The surface this antibody Fv covers on its target, a peptidase inhibitor I78 family protein from Xanthomonadaceae, is a patch of strands bordered by loops and a helix, mixing hydrophobic and charged side chains. All structures and changes in binding described here are computed, and none is confirmed by measurement.

Target: MLSGCISSVGPRVSGSGRCSDESLHWAVGQPANEENMRRISRESGAGLVNPIGPDRSVQKDHRDDRLRVFIDANNVIQAARCE

Starting Fv: VH: EVQLQQSGPELVKPGASVKMSCKASGYTSNDNEIHWVKQKPGQGLEWIGYIDLDTDRIKYNEKFKGKATLTSDKSSSTAYMELSSLTSEDSAVYYCARGFAMAYWGQGTLVTVSA VL: DIVMTQSPATLSVTPGDRVSLSCRASQSVGKALHWYRQKSHESPRLLIKYATLSVSGIPSRFSGSGSGSDFTLSINSVEPEDVGVYYCQNDYKRIATFGSGTKLEIK

Computed backbone of the complex, before any changes:
């Protein structure tokens, strides 16, 4: 059995784990460090937080429980979107 | 540098449809949403919707559902907008814009609807 | 829909003046508020993003403030090239709405 490190996922907010991104605009311009990513995860209520680097495209699928965090080459958050 | 090149002006008759293009080129971030914005002569800006070139997600301003149809060709980095059932109210410059906070804008496509 | 109200509709100023342009949202948009300038016969240009964040290539005389529903764009020393129409835009919940604009003129 894999003893996984779940370092990027904080506690879920109740209410089905649905992702909310409407209160996350504070994160734009901040470093995508562990503290900020943990806070974003917690405040979004997302069950999955998926960091997206500058050279990565995203998959076509949609999930109500996923937060995508777009990050530039300097590890600075550009957007956080439930999609 | 990011550049958005839009197709040329269109002169069309009422009742017809028109399809315009917005080709993205140059270095970009990972935000591939192409937004479309309408501006009637001497008036303000009105958001039409966006299409994401990576995910194919589309969101429309409710006012433009049934009027505008957004499509894309990911392989050519080109977004398209088709306007249907044209009337004089559709005469405007149509911009495409890209990037977080709509940081990059095309030069606009003038559409003139004339009997 | 969120209604964006800009005031004044027209602002006539002298070069060197400090000016403030107001944008009010009909409901809270947090910091999901962006500012653009459109010069005559040109495309809009992003000046300030997320209410307060600077944009590369934009002169430092432009600054933004506010959150929630009340936002201000400030130009601390207006220059003749600042003539144009200034728009605010919110993209709260991924639906974009522009304000009606403030026209900046030089007296």
């Amino acid at each position: 059995m894999l003893s996984g490190c779940i370092s990027s996922v904080g506690p879920r907010v109740s209410g089905s784990g649905r992702c909310s991104d409407e209160s996350l605009h504070w994160a734009v311009g901040q470093p995508a460090n562990e503290e900020n990513m943990r806070r974003i995860s917690r405040e979004s209520g997302a069950g999955l937080v998926n960091p997206i680097g500058p050279d990565r495209s995203v998959q076509k699928d949609h999930r109500d429980d996923r937060l995508r965090v777009f990050i530039d080459a300097n590890n600075v958050i550009q957007a956080a979107r439930c999609e | 540098e990011v550049q958005l090149q839009q197709s040329g002006p269109e002169l069309v008759k009422p009742g017809a449809s028109v399809k315009m293009s917005c080709k993205a080129s140059g270095y970009t971030s990972n935000d591939n949403e192409i937004h479309w914005v309408k501006q009637k002569p001497g008036q303000g800006l009105e958001w039409i919707g966006y299409i994401d070139l990576d995910t194919d997600r589309i969101k429309y301003n409710e006012k433009f559902k049934g009027k505008a149809t957004l499509t894309s060709d990911k392989s050519s980095s080109t977004a398209y907008m088709e306007l249907s059932s044209l009337t004089s109210e559709d005469s405007a410059v149509y911009y495409c814009a890209r990037g977080f906070a709509m940081a990059y804008w095309g030069q606009g496509t003038l559409v003139t609807v004339s009997a | 829909d969120i209604v964006m109200t800009q005031s004044p509709a027209t602002l006539s100023v002298t070069p060197g003046d400090r000016v403030s342009l107001s944008c009010r949202a009909s409901q809270s948009v947090g910091k999901a508020l962006h500012w653009y300038r459109q010069k005559s016969h040109e495309s809009p240009r992003l000046l300030i993003k997320y209410a307060t964040l600077s944009v590369s290539g934009i002169p430092s005389r432009f600054s933004g403030s506010g959150s929630g529903s009340d936002f201000t764009l400030s130009i601390n020393s207006v220059e003749p090239e600042d003539v144009g129409v200034y728009y605010c835009q919110n993209d709260y919940k991924r639906i974009a709405t522009f304000g009606s604009g403030t026209k900046l003129e030089i007296k």

Numbering is sequential along each chain and follows no antibody scheme. At the start, heavy-chain Asn30 and Phe100 both rest against target Phe70, heavy-chain Asp31 and Glu33 form salt bridges with target Arg81, and the light chain covers target Glu22, His25 and Val28. Each trial is compared with the parent, the best design so far.

In trial 1, heavy-chain Asp31→Asn + light-chain Leu53→Ile is predicted to render the Fv more potent at binding. The CDR-H1 amide gives up the salt bridge to target Arg81, and the CDR-L2 isoleucine only grazes target Val28 and Gly29, where leucine lay against Val28. These losses do not explain the gain, though a new backbone hydrogen bond between heavy-chain Asn30 and target Pro54 may contribute. Both substitutions are kept.

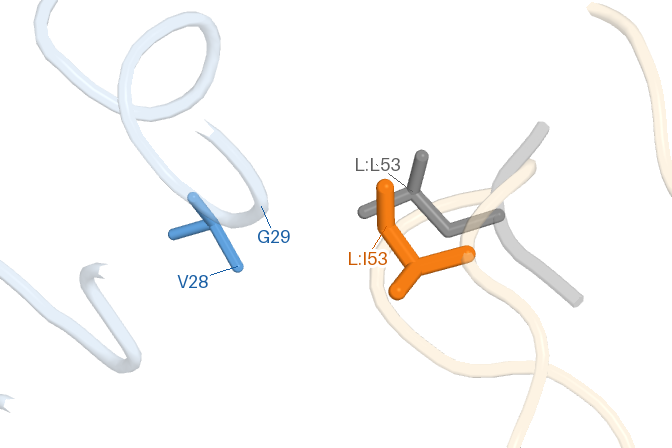
Light-chain Leu53→Ile beside target Val28 and Gly29, with the old side chain gray, the new one orange and target residues blue. Each close-up shows one of several predicted models, with close polar atoms joined by dashes; the description keeps to bonds found in a majority of the models.

Trial 2, heavy-chain Asn30→Gly + light-chain Arg94→Gly, modelled with the target, is seemingly a weaker binder. In CDR-H1, Asn30 hydrogen-bonds to the backbone of target Ile52 and Gly53, whereas glycine merely brushes target Phe70. In CDR-L3, removing Arg94 relieves a like-charge encounter with target Arg81 but sacrifices a salt bridge to target Glu83. The parent stays.

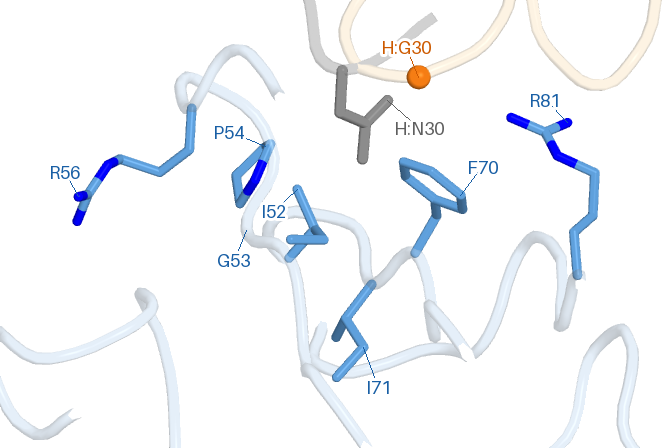
Heavy-chain Asn30→Gly near target Ile52, Gly53, Pro54 and Phe70.

Trial 3, heavy-chain Asp56→Trp + Phe100→Met, is expected to bind far less strongly. The parent's Asp56, in CDR-H2, pairs with target Lys60, while its Phe100, in CDR-H3, nestles against target Phe70, Gln78, Ala79 and Arg81. Losing either the charge or the ring could be costly. The variant cannot be placed reliably, so its own contacts are unknown, and it is dropped.

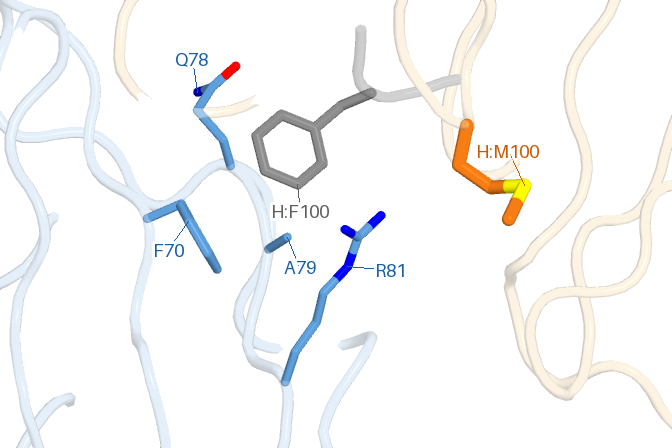
Heavy-chain Phe100→Met, overlaid on the parent's pose, with target Phe70, Gln78, Ala79 and Arg81.

In trial 4, light-chain Lys49→Leu + Lys93→Asn makes predicted binding much weaker and is discarded. Framework Lys49 only skims target Gln78, while CDR-L3 Lys93 forms a salt bridge with target Glu22. Two positive charges disappear, but these sparse contacts hardly explain so large a drop.

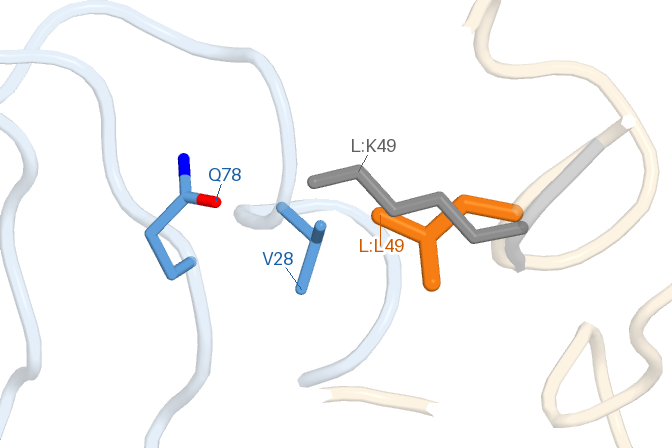
Light-chain Lys49→Leu, overlaid on the parent's pose, near target Val28 and Gln78.

Trial 5, heavy-chain Asn31→Asp + Thr55→Ser + Phe100→Tyr, appears a far weaker binder when modelled. It restores the original aspartate, trims a CDR-H2 threonine lying against target Lys60, and adds a hydroxyl to the CDR-H3 ring. That hydroxyl may fit poorly beside target Phe70, but there is no dependable pose to check. The parent stands.

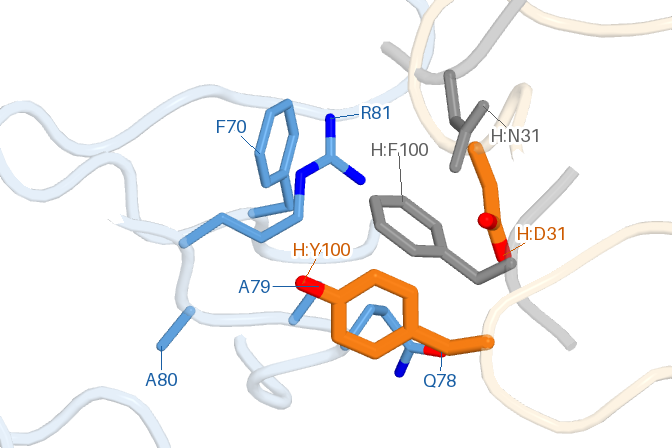
Heavy-chain Phe100→Tyr + Asn31→Asp near target Phe70, Gln78 and Arg81.

Trial 6, heavy-chain Asn30→Gln + Phe100→His, is predicted to bind far less strongly and is set aside. Its placement is uncertain, but glutamine may hold its amide too far out to reproduce asparagine's bonds to the target backbone, and histidine offers target Phe70 a smaller, more polar ring.

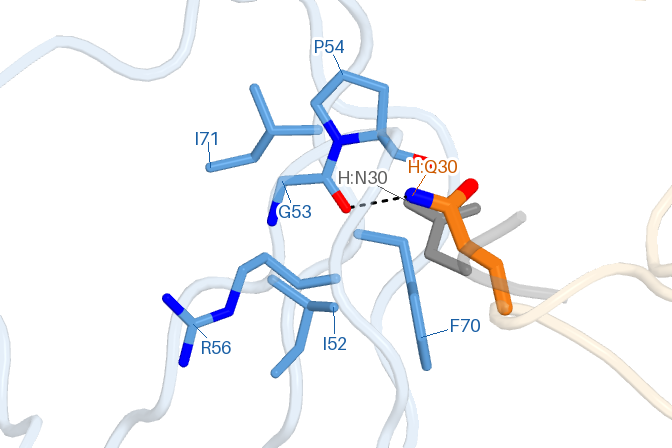
Heavy-chain Asn30→Gln near target Ile52, Gly53 and Pro54.

In trial 7, heavy-chain Asn30→Val + light-chain Arg94→Gly renders the Fv a far weaker predicted binder, with no trustworthy pose, and is not kept. It differs from trial 2 only at heavy-chain position 30, so valine appears worse there than glycine. Neither has an amide for the backbone of target Ile52 and Gly53, and branched valine may also crowd it.

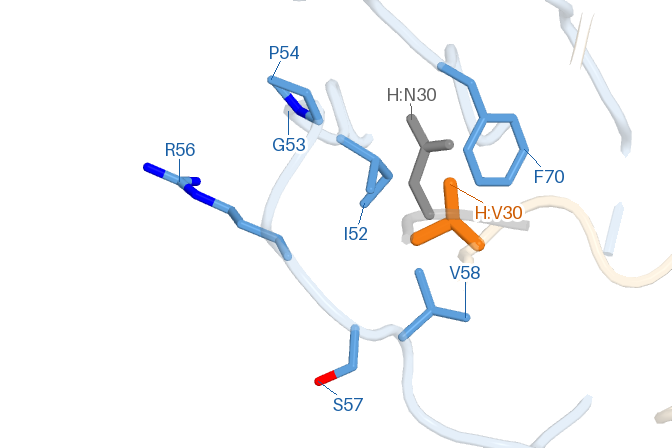
Heavy-chain Asn30→Val near target Ile52, Gly53 and Phe70.

Trial 8, heavy-chain Asp54→Gly + light-chain Ala32→Leu, seems a weaker binder in the model, and the parent remains. Glycine removes a CDR-H2 side chain resting on target Ser57, while leucine adds bulk at a CDR-L1 position with no consistent target contact. With the new arrangement unresolved, a looser loop and crowding are both plausible.

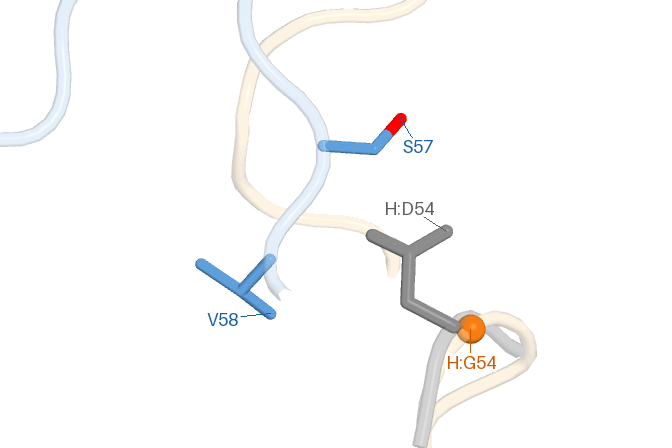
Heavy-chain Asp54→Gly beside target Ser57 and Val58.

Trial 9, heavy-chain Asn32→Gly + Glu33→Tyr, is expected to bind much less strongly and is dropped. In the parent's CDR-H1, Asn32 brushes target Ser57 and Glu33 pairs with target Arg81. Tyrosine cannot keep that salt bridge, though its bulk or glycine's flexibility could equally be responsible; the model is too uncertain to tell.

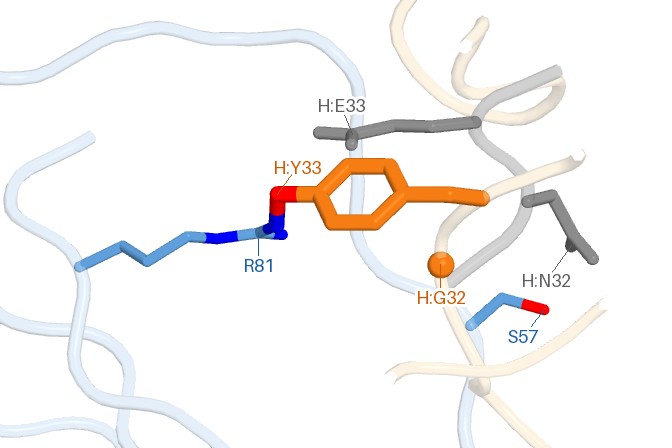
Heavy-chain Glu33→Tyr + Asn32→Gly near target Ser57 and Arg81.

In trial 10, heavy-chain Glu33→Leu + light-chain Gly30→Tyr + light-chain Ile95→Lys is predicted to make the Fv a more potent binder. The pose shifts, and the CDR-L1 tyrosine lies against target His25 and Trp26, where glycine had no lasting contact. Leucine loses the salt bridge to target Arg81, but heavy-chain Asp52 gains one. Light-chain position 95 has no stable target contact before or after. The added aromatic packing plausibly helps, although its effect is not isolated. All three substitutions enter the parent.

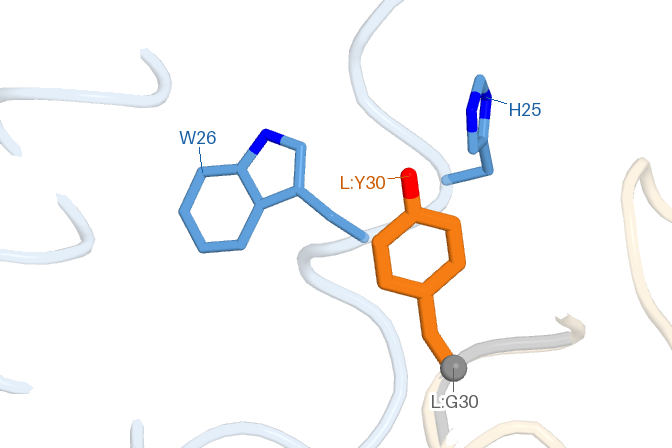
Light-chain Gly30→Tyr beside target His25 and Trp26, with the old binder overlaid on the new pose.

Trial 11, heavy-chain Asp54→Asn + light-chain Tyr30→Gly, is modelled as a far weaker binder and is not kept. It neutralizes an aspartate now resting on target Val58 and removes the ring from target His25 and Trp26. No reliable pose emerges, but the result fits a useful role for that ring.

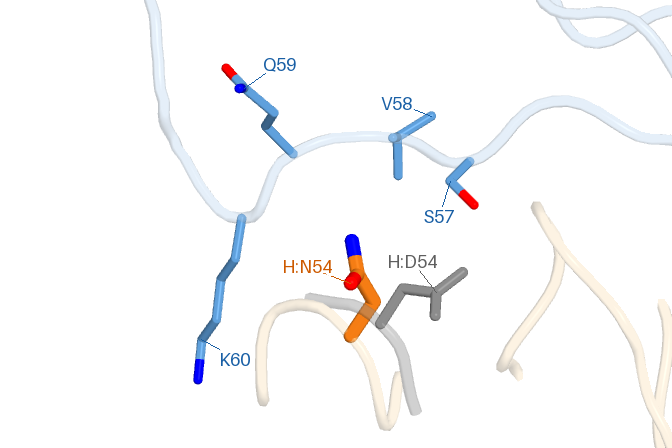
Heavy-chain Asp54→Asn near target Ser57, Val58 and Lys60.

Trial 12, heavy-chain Asn30→Tyr + Phe100→Arg, is computed to bind far less strongly, leaving the parent unchanged. Asn30 now hydrogen-bonds to the backbone of target Ile52, Gly53 and Ile71, a niche probably too tight for tyrosine. Arginine would also bring positive charge beside target Arg81, although the variant's contacts are unresolved.

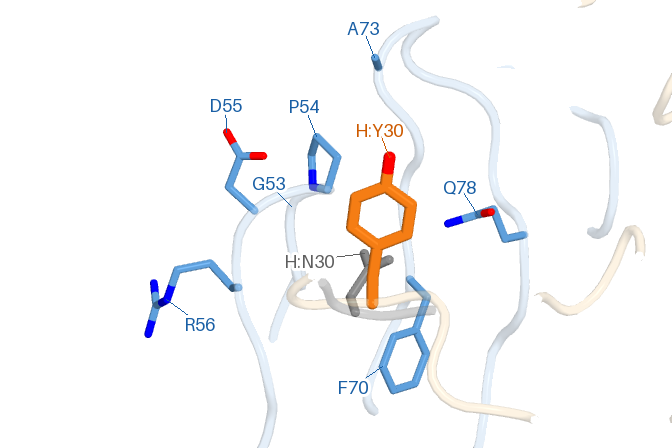
Heavy-chain Asn30→Tyr, overlaid on the parent's pose, near target Gly53, Pro54 and Phe70.

In trial 13, heavy-chain Leu33→Glu + light-chain Tyr30→Val + light-chain Tyr50→Leu sharply lowers predicted binding and is discarded. Besides restoring the glutamate, it removes two rings, one on the target helix and one, in CDR-L2, spanning target Val28, Gly29, Val76 and Gln78. The pose is uncertain, but smaller aliphatic groups presumably cover less of these surfaces.

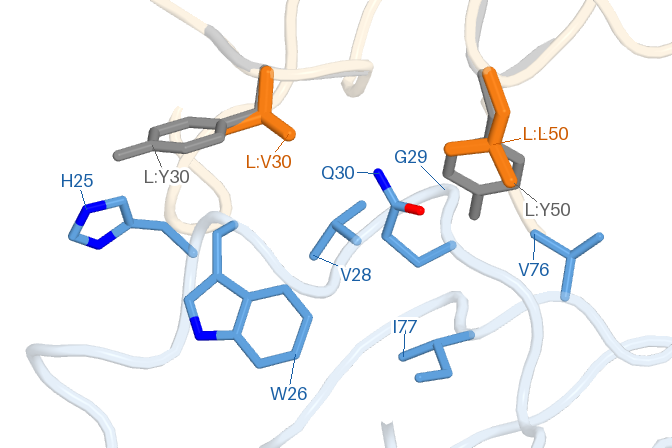
Light-chain Tyr50→Leu + Tyr30→Val, overlaid on the parent's pose, near target His25, Trp26, Val28 and Val76.

Trial 14, heavy-chain Ser29→Asn + light-chain Tyr50→Arg + light-chain Tyr92→Met, appears a much weaker binder when modelled, with no settled pose. The serine only grazes the target loop around Pro54, whereas Tyr92 leans on target His25. Losing that ring, or replacing Tyr50 with a charge beside two target valines, could explain the decline. The parent stays.

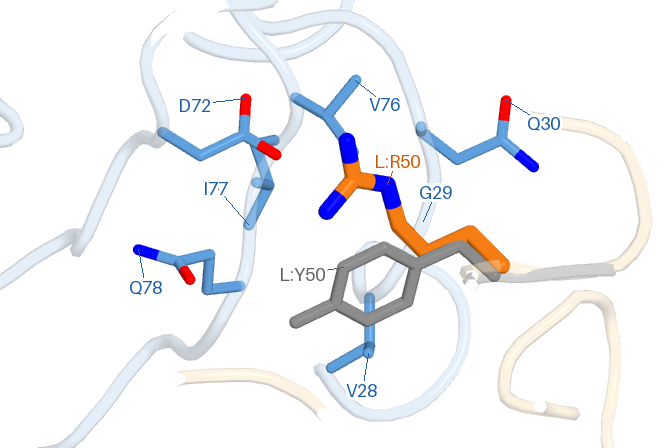
Light-chain Tyr50→Arg, overlaid on the parent's pose, near target Val28, Val76 and Gln78.

Trial 15, heavy-chain Arg57→Lys + heavy-chain Phe100→Met + light-chain Tyr30→Glu, is expected to bind far less strongly and is dropped. Lysine could in principle keep arginine's salt bridge to target Glu83, so the rings lost from beside target Phe70 and Trp26 are likelier causes, though the new contacts are unknown.

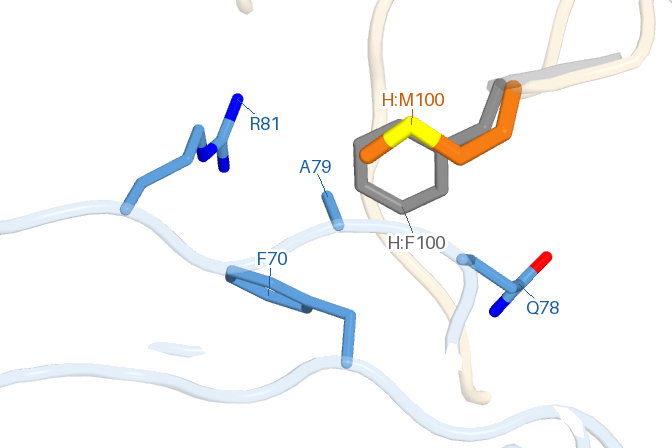
Heavy-chain Phe100→Met, overlaid on the parent's pose, near target Phe70, Ala79 and Arg81.

In trial 16, heavy-chain Ser29→Arg + heavy-chain Phe100→Gln + light-chain Ile53→Ser is predicted to leave the Fv far less potent at binding. Polar groups replace hydrophobic contacts with target Phe70 and Val76, and arginine may crowd the loop around target Pro54. The variant has no dependable pose and is set aside.

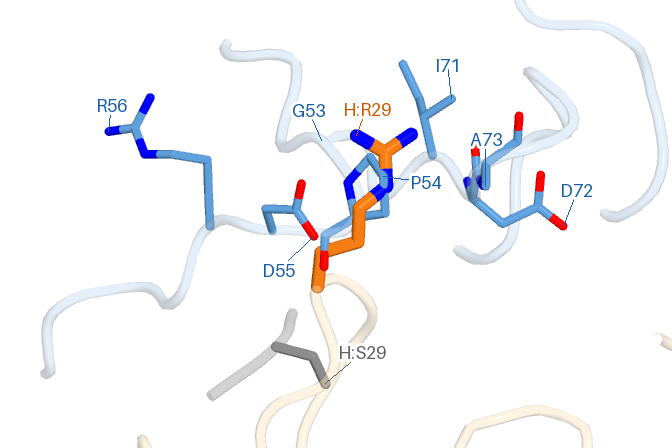
Heavy-chain Ser29→Arg, overlaid on the parent's pose, near target Pro54, Asp55 and Arg56.

Trial 17, heavy-chain Asp56→Lys + light-chain Tyr50→Ile, is seemingly a far weaker binder in the model, so the parent stands. Although the geometry is unresolved, charge reversal would turn attraction to target Lys60 into repulsion, and isoleucine probably cannot match tyrosine's reach across target Val28 and Val76.

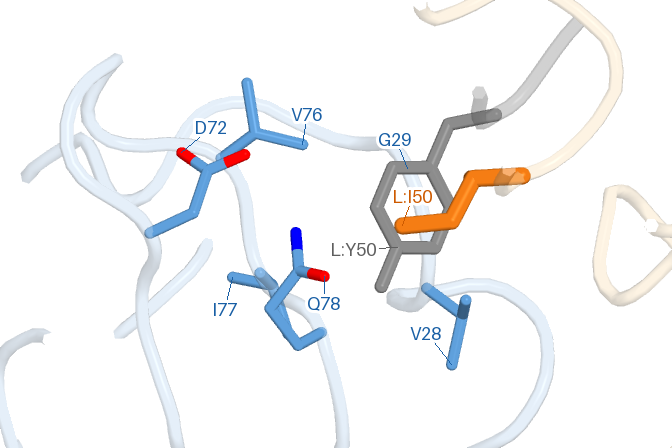
Light-chain Tyr50→Ile near target Val28, Gly29, Val76 and Gln78.

Trial 18, light-chain Asp91→Thr + Arg94→Asp, is predicted to bind far more strongly. In CDR-L3, Arg94 holds a like charge against target Arg81, whereas aspartate forms a salt bridge with it. Threonine gives up only a glancing contact with target Val28. Heavy-chain Tyr50 also gains a hydrogen bond to target Arg81, and heavy-chain Asn30 regains its backbone bond to target Pro54. The charge reversal is the likeliest explanation, but the two substitutions are tested only together. Both are kept.

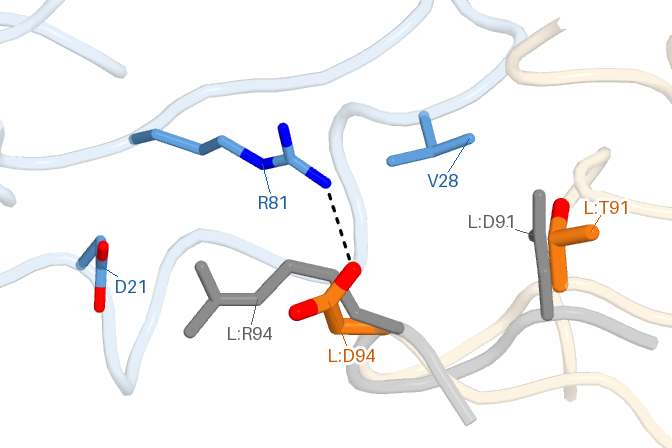
Light-chain Arg94→Asp + Asp91→Thr near target Asp21, Val28 and Arg81.

This variant is the best overall, carrying heavy-chain Asp31→Asn + Glu33→Leu and light-chain Gly30→Tyr + Leu53→Ile + Asp91→Thr + Arg94→Asp + Ile95→Lys. It is predicted to bind far better than the starting Fv, with moderate confidence in the modelled interface.

Final Fv: VH: EVQLQQSGPELVKPGASVKMSCKASGYTSNNNLIHWVKQKPGQGLEWIGYIDLDTDRIKYNEKFKGKATLTSDKSSSTAYMELSSLTSEDSAVYYCARGFAMAYWGQGTLVTVSA VL: DIVMTQSPATLSVTPGDRVSLSCRASQSVYKALHWYRQKSHESPRLLIKYATISVSGIPSRFSGSGSGSDFTLSINSVEPEDVGVYYCQNTYKDKATFGSGTKLEIK

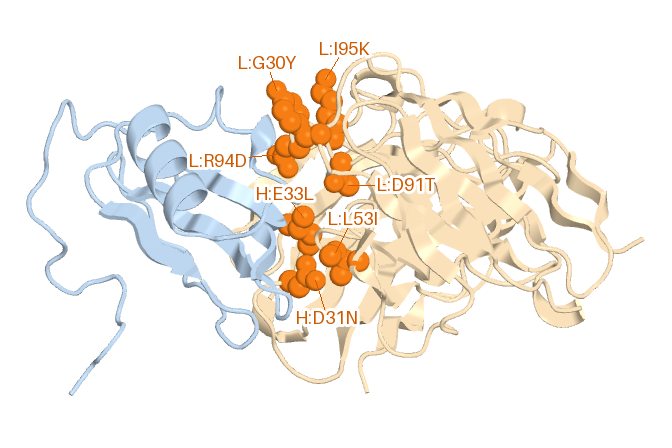
The final complex, with the target pale blue, the binder pale orange and side chains that differ from the start as orange spheres.

Against this target, the predictions favor a short amide at heavy-chain position 30, bonding to the backbone of target Ile52, Gly53 and Ile71, and phenylalanine at heavy-chain position 100, against target Phe70. They favor tyrosines at light-chain positions 30 and 50, covering target Trp26 and the patch around target Val28 and Val76. They also favor acids facing the target's basic residues: heavy-chain Asp52 and light-chain Asp94 for Arg81, and heavy-chain Asp56 for Lys60. Because every trial combines substitutions, these preferences are inferences, but they argue against replacing the anchoring asparagine, altering those aromatic rings, or putting positive charges in place of those acids.